# Optimizing a Nanobody Against Phosphoribosyl-ATP Pyrophosphatase

The target is phosphoribosyl-ATP pyrophosphatase from Euryarchaeota.

Target sequence: MILDELYDVLMDRKINPKEGSYTSKLLYHQKGVNKILEKLGEECVELILAVKDGKREEIVYETADLVYHLLVLLVKLDIKLEEIWKELERRRK

Starting nanobody, numbered sequentially along the chain: QVQLAESGGGLVQPGGSLRLSCSASGGYDSFYIMGWYRQAPGKQRELVASIRIGGSVKTNYADSVKGRFTISRDNVEKRVYLEMNNLKPEDTAVYYCNADTGIDGYWGQGTQVTVSS

Computed backbone of the complex, before any changes:
Amino acid sequence: MILDELYDVLMDRKINPKEGSYTSKLLYHQKGVNKILEKLGEECVELILAVKDGKREEIVYETADLVYHLLVLLVKLDIKLEEIWKELERRRK
Amino acid sequence: QVQLAESGGGLVQPGGSLRLSCSASGGYDSFYIMGWYRQAPGKQRELVASIRIGGSVKTNYADSVKGRFTISRDNVEKRVYLEMNNLKPEDTAVYYCNADTGIDGYWGQGTQVTVSS
């Protein structure tokens, strides 16, 4: 799945950080996890605005951007993506 | 192939202005963010300004340049600009263009900006 593949790439940017990588910069920012939390808040607002504008392309873009930053947060906290789907699976019953 | 080329550097007196340009000759449509970093002799490379390439315009500036520098983008010409006003000797550095897809980052070769009387 594309999200599993993306998660693995983001984890690589943690394990093998690269200068010029936005992901590595977020993961090792001097503000720590707070930088990622700031970006999540900002991207939530951008998605809300895109929906209010009613532009499908913007909604898709900002949704993808939010998902990306959520995965960066999980990588930062060493939370495996499978832990998220296990919680969601628990709720099916 | 991603290639970034900077231009517009040079020697300027304190209080003067310069406009840097960065052109991308590939990969622009996949860029999430572009920006300018600078490195003075003996110092670490630091972010100067960045701009989101897709979606609505979002910018970020180092505190030391806020109000003096303006970053902008031209998504048709695939260029990013840095308008530098009220330049100070401490702005002297090699300025590097950076582009990042959110996954992979790319750098230009740098352009010298020297602010001296």
């Amino acid at each position: 799945m594309i999200l599993d593949e993306l998660y693995d790439v983001l984890m690589d940017r943690k394990i093998n950080p690269k200068e010029g990588s936005y992901t590595s910069k977020l993961l090792y920012h001097q503000k720590g996890v707070n930088k990622i939390l700031e970006k999540l808040g900002e991207e939530c607002v951008e998605l809300i605005l895109a929906v209010k504008d009613g532009k499908r392309e913007e909604i898709v873009y900002e949704t993808a951007d939010l998902v990306y930053h959520l995965l960066v947060l999980l990588v930062k906290l060493d939370i495996k993506l499978e832990e998220i789907w296990k919680e969601l699976e628990r709720r099916r019953k | 192939q991603v290639q970034l080329a900077e231009s517009g550097g040079g020697l300027v007196q304190p209080g003067g202005s310069l406009r840097l340009s960065c052109s991308a000759s590939g990969g622009y449509d996949s860029f999430y963010i572009m920006g300018w970093y600078r490195q003075a002799p003996g110092k670490q490379r630091e972010l100067v300004a960045s701009i989101r390439i897709g979606g609505s315009v979002k910018t970020n500036y180092a505190d030391s340049v806020k109000g003096r520098f303006t970053i902008s983008r031209d998504n048709v010409e695939k260029r990013v600009y840095l308008e530098m006003n009220n330049l100070k000797p401490e702005d002297t550095a090699v300025y590097y263009c950076n582009a990042d897809t959110g996954i992979d980052g790319y750098w230009g070769q740098g352009t010298q900006v020297t602010v001296s009387s």

No laboratory measurements were used here: the structures and the binding effects alike are computational predictions.

Trial 1. The edit is S56V, in CDR2 of the binder, and predicted binding is essentially unchanged. In the starting design, S56 hydrogen-bonds to the target's E46. Valine has no polar group in its side chain to replace that bond, and V56 only grazes E46 and E62. Since the loss costs nothing noticeable, the serine's hydrogen bond probably contributes little in this setting. The starting design stays as the running best.

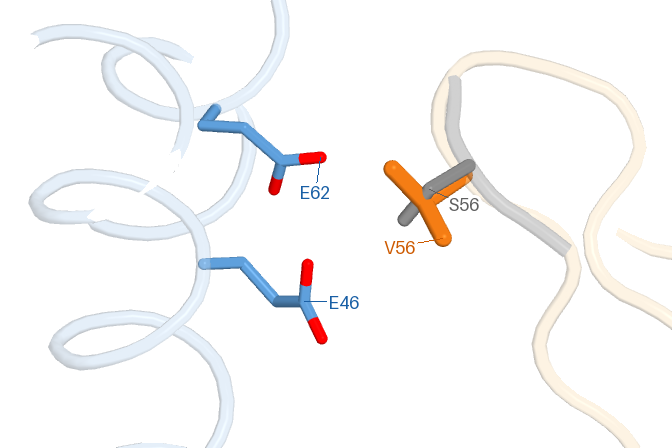
Close-up of S56V with the target's E46 and E62; the old side chain is gray, the new one orange and the target's residues blue. Only one of the repeated predictions is pictured each time, with dashes for its possible hydrogen bonds; the description keeps to bonds found in a majority of the models.

Trial 2. Two edits are made together: S56N in CDR2 and D104E in CDR3. The pair outperforms the running best in silico and is carried forward. N56 hydrogen-bonds to the target's E46, as S56 did, and E104 keeps the salt bridge that D104 made with the target's R13. Both edits therefore preserve the kind of contact already present, and the contacts do not explain the gain. Nor can the credit be divided, because neither edit is tested alone here.

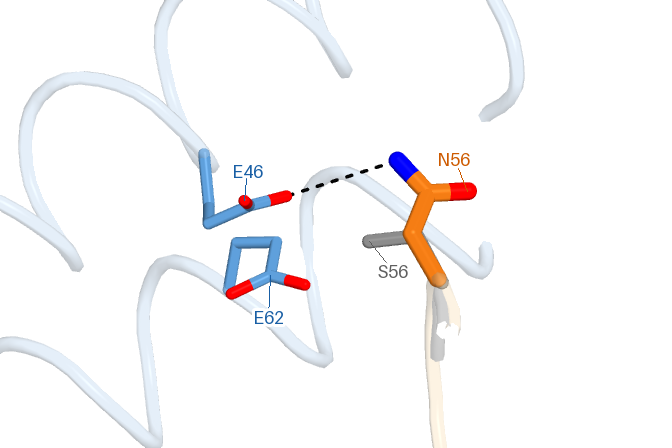
Close-up of S56N with the target's E46 and E62.

Trial 3. Y32S replaces a CDR1 tyrosine with a much smaller residue, and it is expected to reduce affinity greatly. In the running best, Y32 lies against the target's Y22 and D65 and also hydrogen-bonds to D65. With S32, the model no longer settles on a reliable placement of the binder, so no new contacts can be read. A likely reason is size: serine is polar but lacks the aromatic ring that covers Y22. The running best is retained.

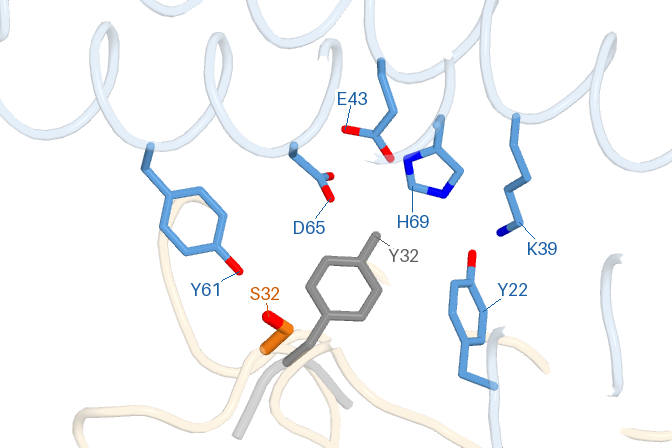
Close-up of Y32S with the target's Y22, K39, E43, Y61, D65 and H69.

Trial 4. The edit is G105V, in CDR3. Predicted binding is improved, and V105 joins the running best. G105 had no lasting contact with the target, whereas V105 rests against K18, G20 and S21 in a target loop. Elsewhere, the binder's N98 gains a hydrogen bond to the backbone of G20, while G102 loses its backbone hydrogen bond to T23 and I103 no longer touches L6. The added side chain probably helps by filling space that glycine left empty, and this appears to outweigh the losses.

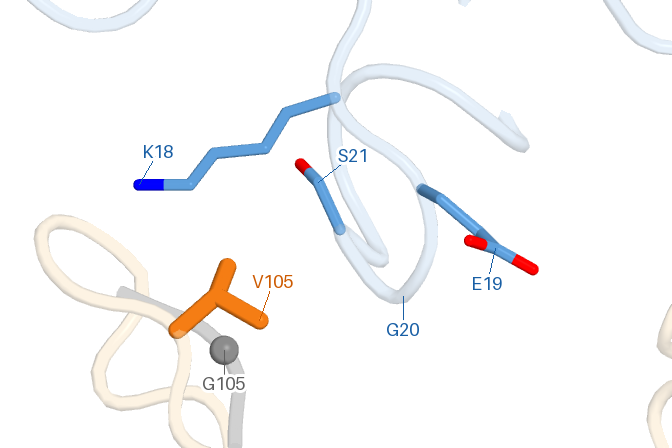
Close-up of G105V with the target's K18, E19, G20 and S21.

Trial 5. D100I puts an apolar side chain in place of a charged one in CDR3, and it underperforms the running best by a wide margin in silico. The side chain of D100 hydrogen-bonds to the backbone of the target's Y22. Isoleucine cannot form such a bond, and the model gives no dependable placement for the variant. Loss of that polar contact is a plausible cause. D100 stays.

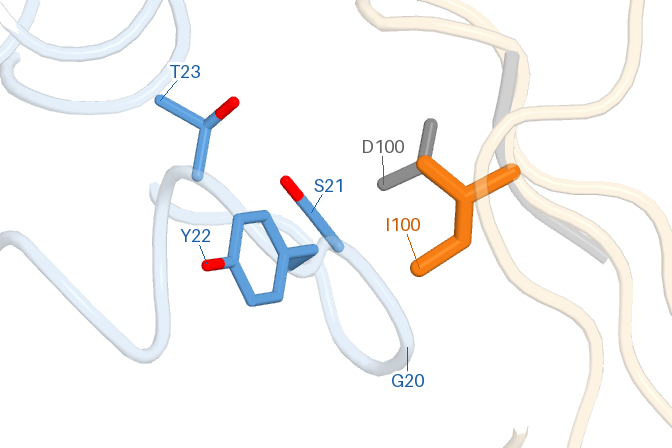
Close-up of D100I, with the variant laid onto the earlier design's pose, and the target's G20, S21, Y22 and T23.

Trial 6. With G55R, a CDR2 glycine becomes a large, positively charged residue. The edit is expected to reduce affinity, and it is not kept. G55 makes only slight contact with the target's Y61 and E62; R55 reaches E58 and forms a salt bridge with it. Other contacts shift as well. The binder's Y32 gains a hydrogen bond to E43 and contact with H69 but loses its hydrogen bond to D65, and G102 regains its backbone hydrogen bond to T23. R52 loses both its packing against Y61 and its salt bridge with E62. The new charge pair apparently does not repay what is lost around it.

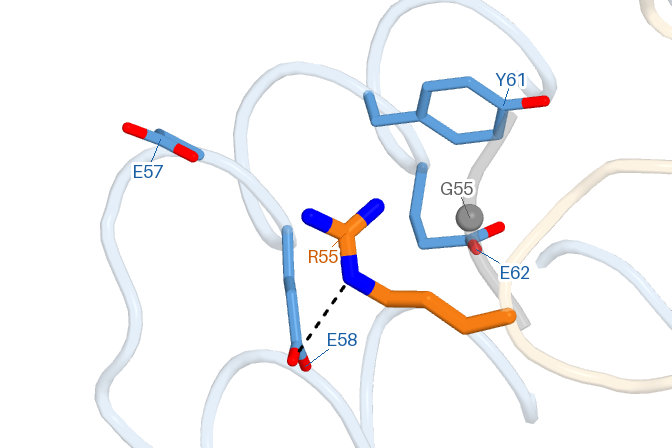
Close-up of G55R with the target's E57, E58, Y61 and E62.

Trial 7. Y32E places an acidic residue at the CDR1 tyrosine position, and predicted binding is strongly reduced. Y32 had packed against the target's Y22 and D65 and hydrogen-bonded to D65. E32 instead brings a negative charge close to the negative charge of D65, and N98 loses its hydrogen bond to the backbone of G20. Repulsion between like charges, added to the loss of the aromatic ring, probably accounts for much of the drop. Y32 remains in the running best.

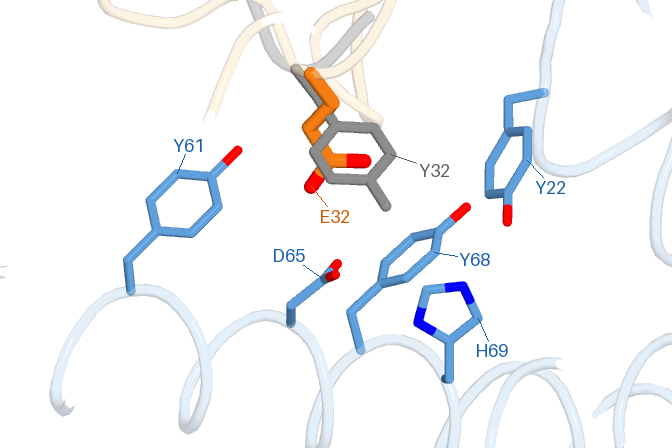
Close-up of Y32E with the target's Y22, Y61, D65, Y68 and H69.

Trial 8. G55V tests a smaller, uncharged side chain at the CDR2 glycine. It too underperforms in silico, and the running best does not change. V55 lies against the target's E58, an acidic residue that offers an apolar side chain little. N56 gains a hydrogen bond to E62, but R52 again loses its contact with Y61 and its salt bridge with E62. As the same two R52 losses accompany both arginine and valine, a side chain at position 55 may be disturbing this neighbor.

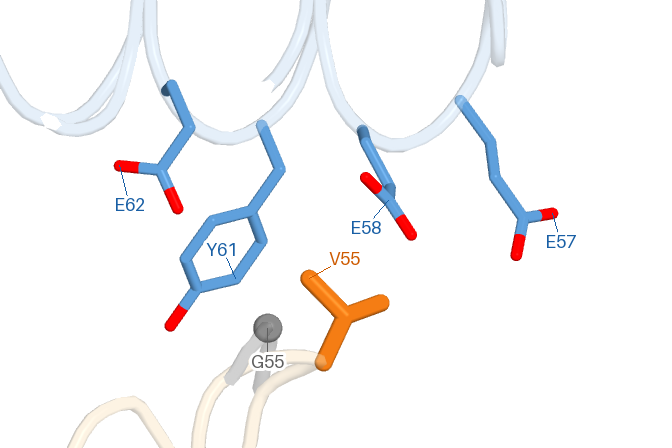
Close-up of G55V with the target's E57, E58, Y61 and E62.

Trial 9. D100R reverses the charge at the CDR3 aspartate. The result is a large predicted loss of affinity, so the edit is dropped. The hydrogen bond from D100 to the backbone of the target's Y22 has no visible replacement, because the model again fails to place the binder reliably. Arginine is polar, but it is larger than aspartate and opposite in charge, so polarity alone does not seem to be enough here.

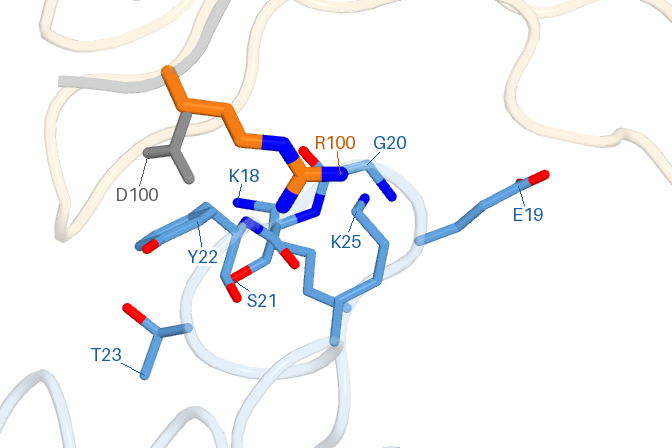
Close-up of D100R, with the variant laid onto the earlier design's pose, and the target's K18, E19, G20, S21, Y22, T23 and K25.

Trial 10. Y32D and I33L are made together in CDR1. The pair is expected to reduce affinity greatly, and neither edit is carried forward. D32 loses the contacts with the target's Y22 and D65 and merely brushes Y61. L33 still lies against Y22, as I33 did, while N98 loses its hydrogen bond to the backbone of G20. The trial does not separate the two edits, though the loss of contacts at position 32 resembles what Y32E showed on its own.

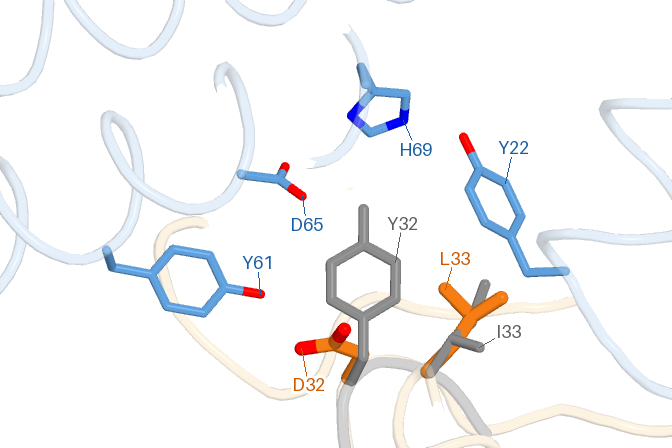
Close-up of Y32D and I33L with the target's Y22, Y61, D65 and H69.

Trial 11. E104D returns this CDR3 position to its original aspartate, and predicted binding stays about the same. In the running best, E104 has only marginal contact with the target's R13, and D104 has no more. Both side chains are acidic, so the similar result is unsurprising. The running best keeps E104.

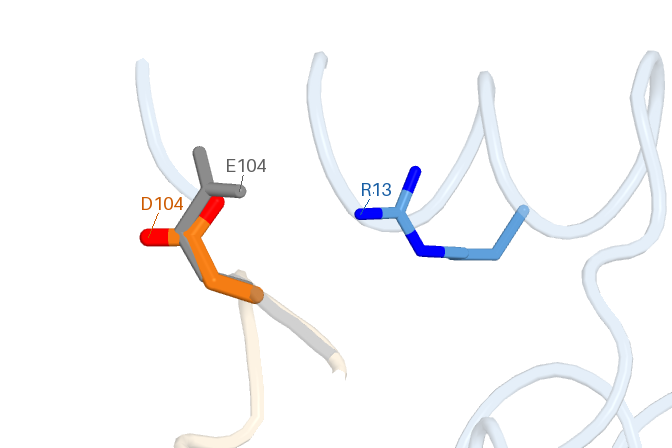
Close-up of E104D with the target's R13.

Trial 12. The edit is G102L, in CDR3. It outperforms the running best by a wide margin in silico and becomes part of it. G102 made only light contact with the target's V9, L10 and T23. L102 packs against Y22 and Y68, two aromatic residues. The gain probably comes from apolar contact that glycine, with no side chain, could not supply.

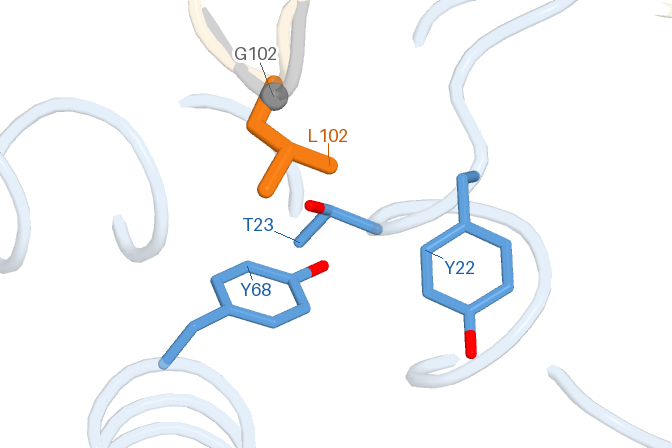
Close-up of G102L with the target's Y22, T23 and Y68.

Trial 13. L102Y exchanges the new leucine for a tyrosine, and predicted binding falls sharply. Y102 keeps contact with the target's Y68 and gains a hydrogen bond to D65, but it no longer packs against Y22. One contact is gained and one lost, which does not account for so large a drop. L102 is retained.

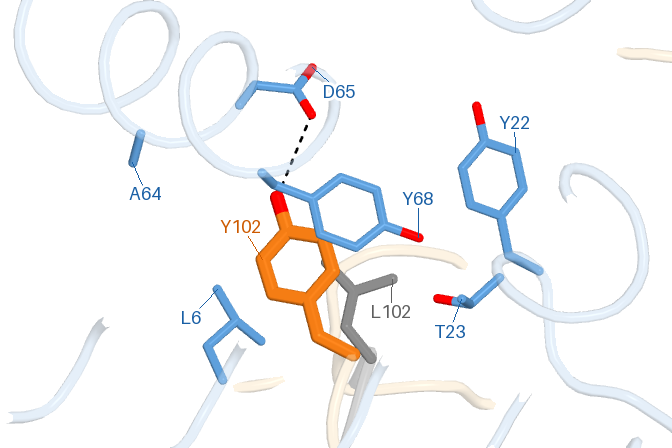
Close-up of L102Y with the target's L6, Y22, T23, A64, D65 and Y68.

Trial 14. D100G removes the CDR3 aspartate's side chain altogether. It is expected to reduce affinity greatly, and the running best stands. G100 has no stable contact with the target, so the hydrogen bond to the backbone of Y22 is gone. The binder's L47 also loses its packing against K25, and R52 loses both its packing against Y61 and its salt bridge with E62. Isoleucine, arginine and glycine all fail at this position, which suggests that the aspartate's hydrogen bond matters.

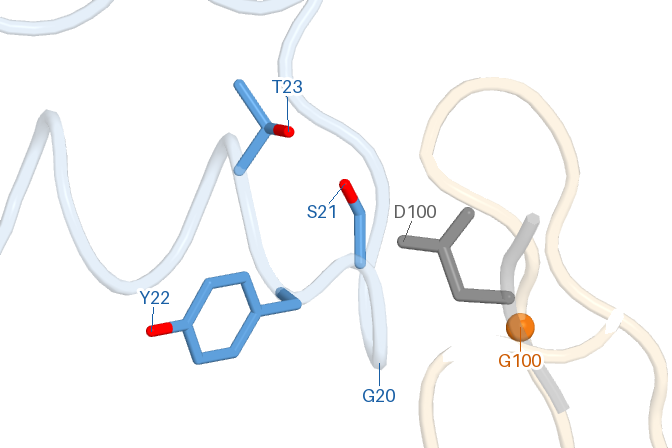
Close-up of D100G with the target's G20, S21, Y22 and T23.

Trial 15. I103Y and V105Y place two tyrosines in CDR3, and together they leave predicted binding about where it was. Y103 exchanges contact with the target's V9 for contact with L6 and keeps the backbone hydrogen bond to R13. Y105 stays against K18 and G20, giving up S21 for R13. Elsewhere, Y37 loses its contact with G20 and L102 its contact with Y22. Both new side chains still cover the target, which may be why little changes, but their separate effects are unknown. Neither is adopted.

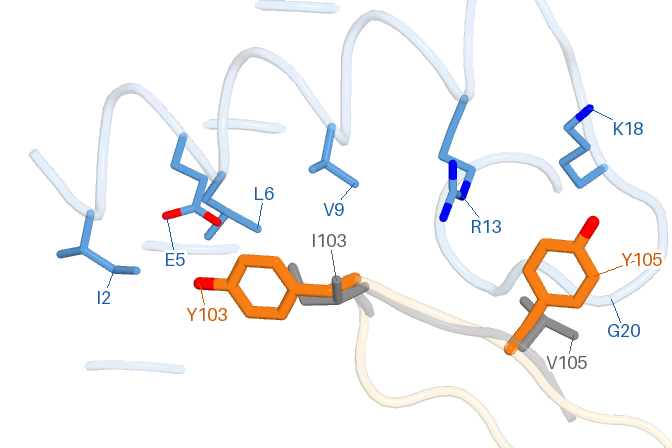
Close-up of V105Y and I103Y with the target's I2, E5, L6, V9, R13, K18 and G20.

Trial 16. I33L in CDR1 is combined with G54Q in CDR2. The pair underperforms the running best in silico and is set aside. L33 keeps the contact with the target's Y22. At position 54, the glycine's backbone hydrogen bond to Y61 gives way to packing of Q54 against the same residue. R52 gains a hydrogen bond to Y61 but loses its packing there and its salt bridge with E62, while K58 moves away from the like charge of K39. The lost salt bridge may contribute to the decline, though the trial cannot assign blame to either edit.

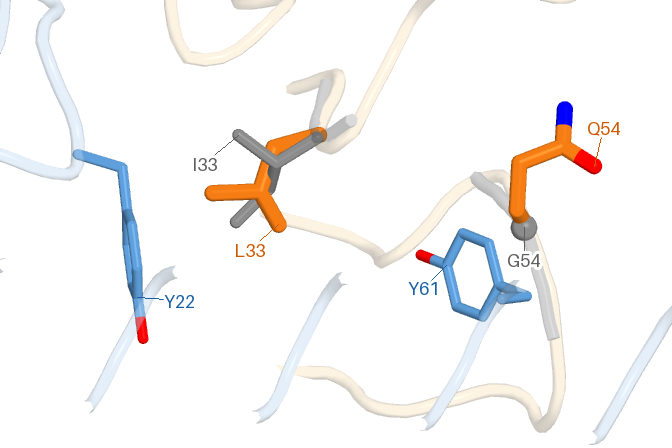
Close-up of G54Q and I33L with the target's Y22 and Y61.

Trial 17. G54W in CDR2 is paired with L102Y in CDR3, and predicted binding is greatly reduced. W54 packs against the target's Y61 in place of the glycine's backbone hydrogen bond, and R52 loses its own packing against Y61. Y102 again touches Y68, hydrogen-bonds to D65 and leaves Y22. Because L102Y alone brought a similarly large drop, it could account for this one, and the effect of G54W remains unresolved. The running best is unchanged.

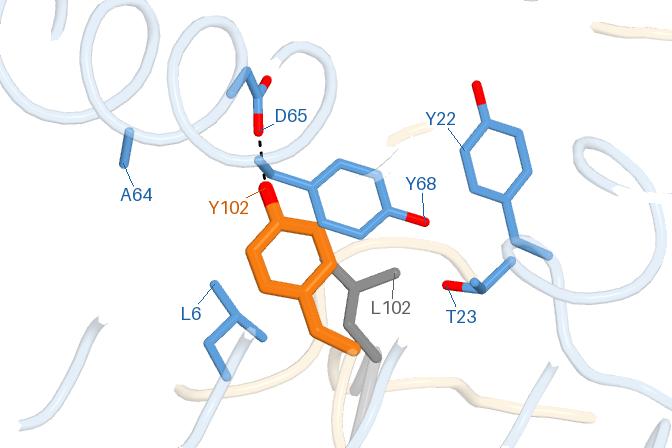
Close-up of L102Y with the target's L6, Y22, T23, A64, D65 and Y68.

The overall best is therefore the design from trial 12, which carries S56N, D104E, G105V and G102L and is predicted to bind far better than the starting design.

Final nanobody: QVQLAESGGGLVQPGGSLRLSCSASGGYDSFYIMGWYRQAPGKQRELVASIRIGGNVKTNYADSVKGRFTISRDNVEKRVYLEMNNLKPEDTAVYYCNADTLIEVYWGQGTQVTVSS

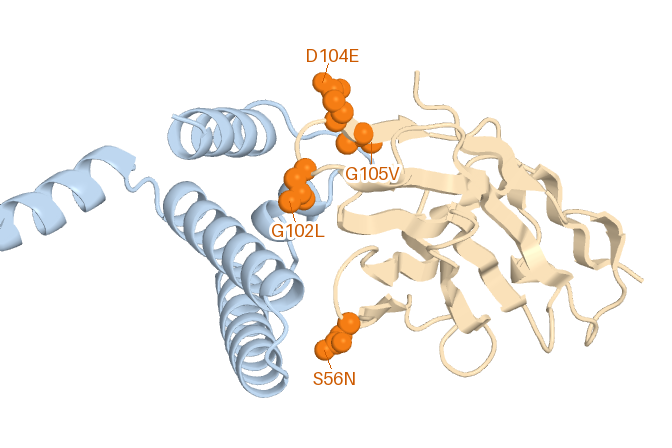
The whole final complex, with the target pale blue, the binder pale orange and the side chains that differ from the start shown as orange spheres.

What this target wants from a binder

The predictions favor a CDR3 that combines apolar side chains with one well-placed acid. Position 102 favors leucine, which meets the target's Y22 and Y68; glycine leaves that area nearly untouched, and tyrosine is predicted to be much worse for reasons the contacts do not make clear. Position 105 favors a side chain over glycine. Valine serves well against K18, G20 and S21, and tyrosine appears tolerable there, as it does at 103, although those two were tried only together. Position 100 should stay aspartate, whose side chain hydrogen-bonds to the backbone of Y22.

In CDR1, the predictions favor tyrosine at position 32, where it meets Y22 and D65. Small or acidic replacements are best avoided, with the caution that aspartate was tried only alongside I33L. Position 33 packs against Y22 as either isoleucine or leucine, but leucine was never tested alone.

In CDR2, glycine is favored at 55, since both arginine and valine are predicted to weaken binding. Glycine is also the safer choice at 54, though its replacements always came with another edit. Position 56 is more forgiving: serine and valine score alike, and asparagine arrived with a gain it shares with D104E. At 104, aspartate and glutamate look interchangeable in the later design.

Finally, the target presents many acidic residues. In the final model, R52 forms salt bridges with E43, E62 and D65, K58 with E42 and E43, and R45 with E19. None of these three positions was edited, so their importance is inferred from contacts alone, but keeping them basic is the choice that suits the target's charge.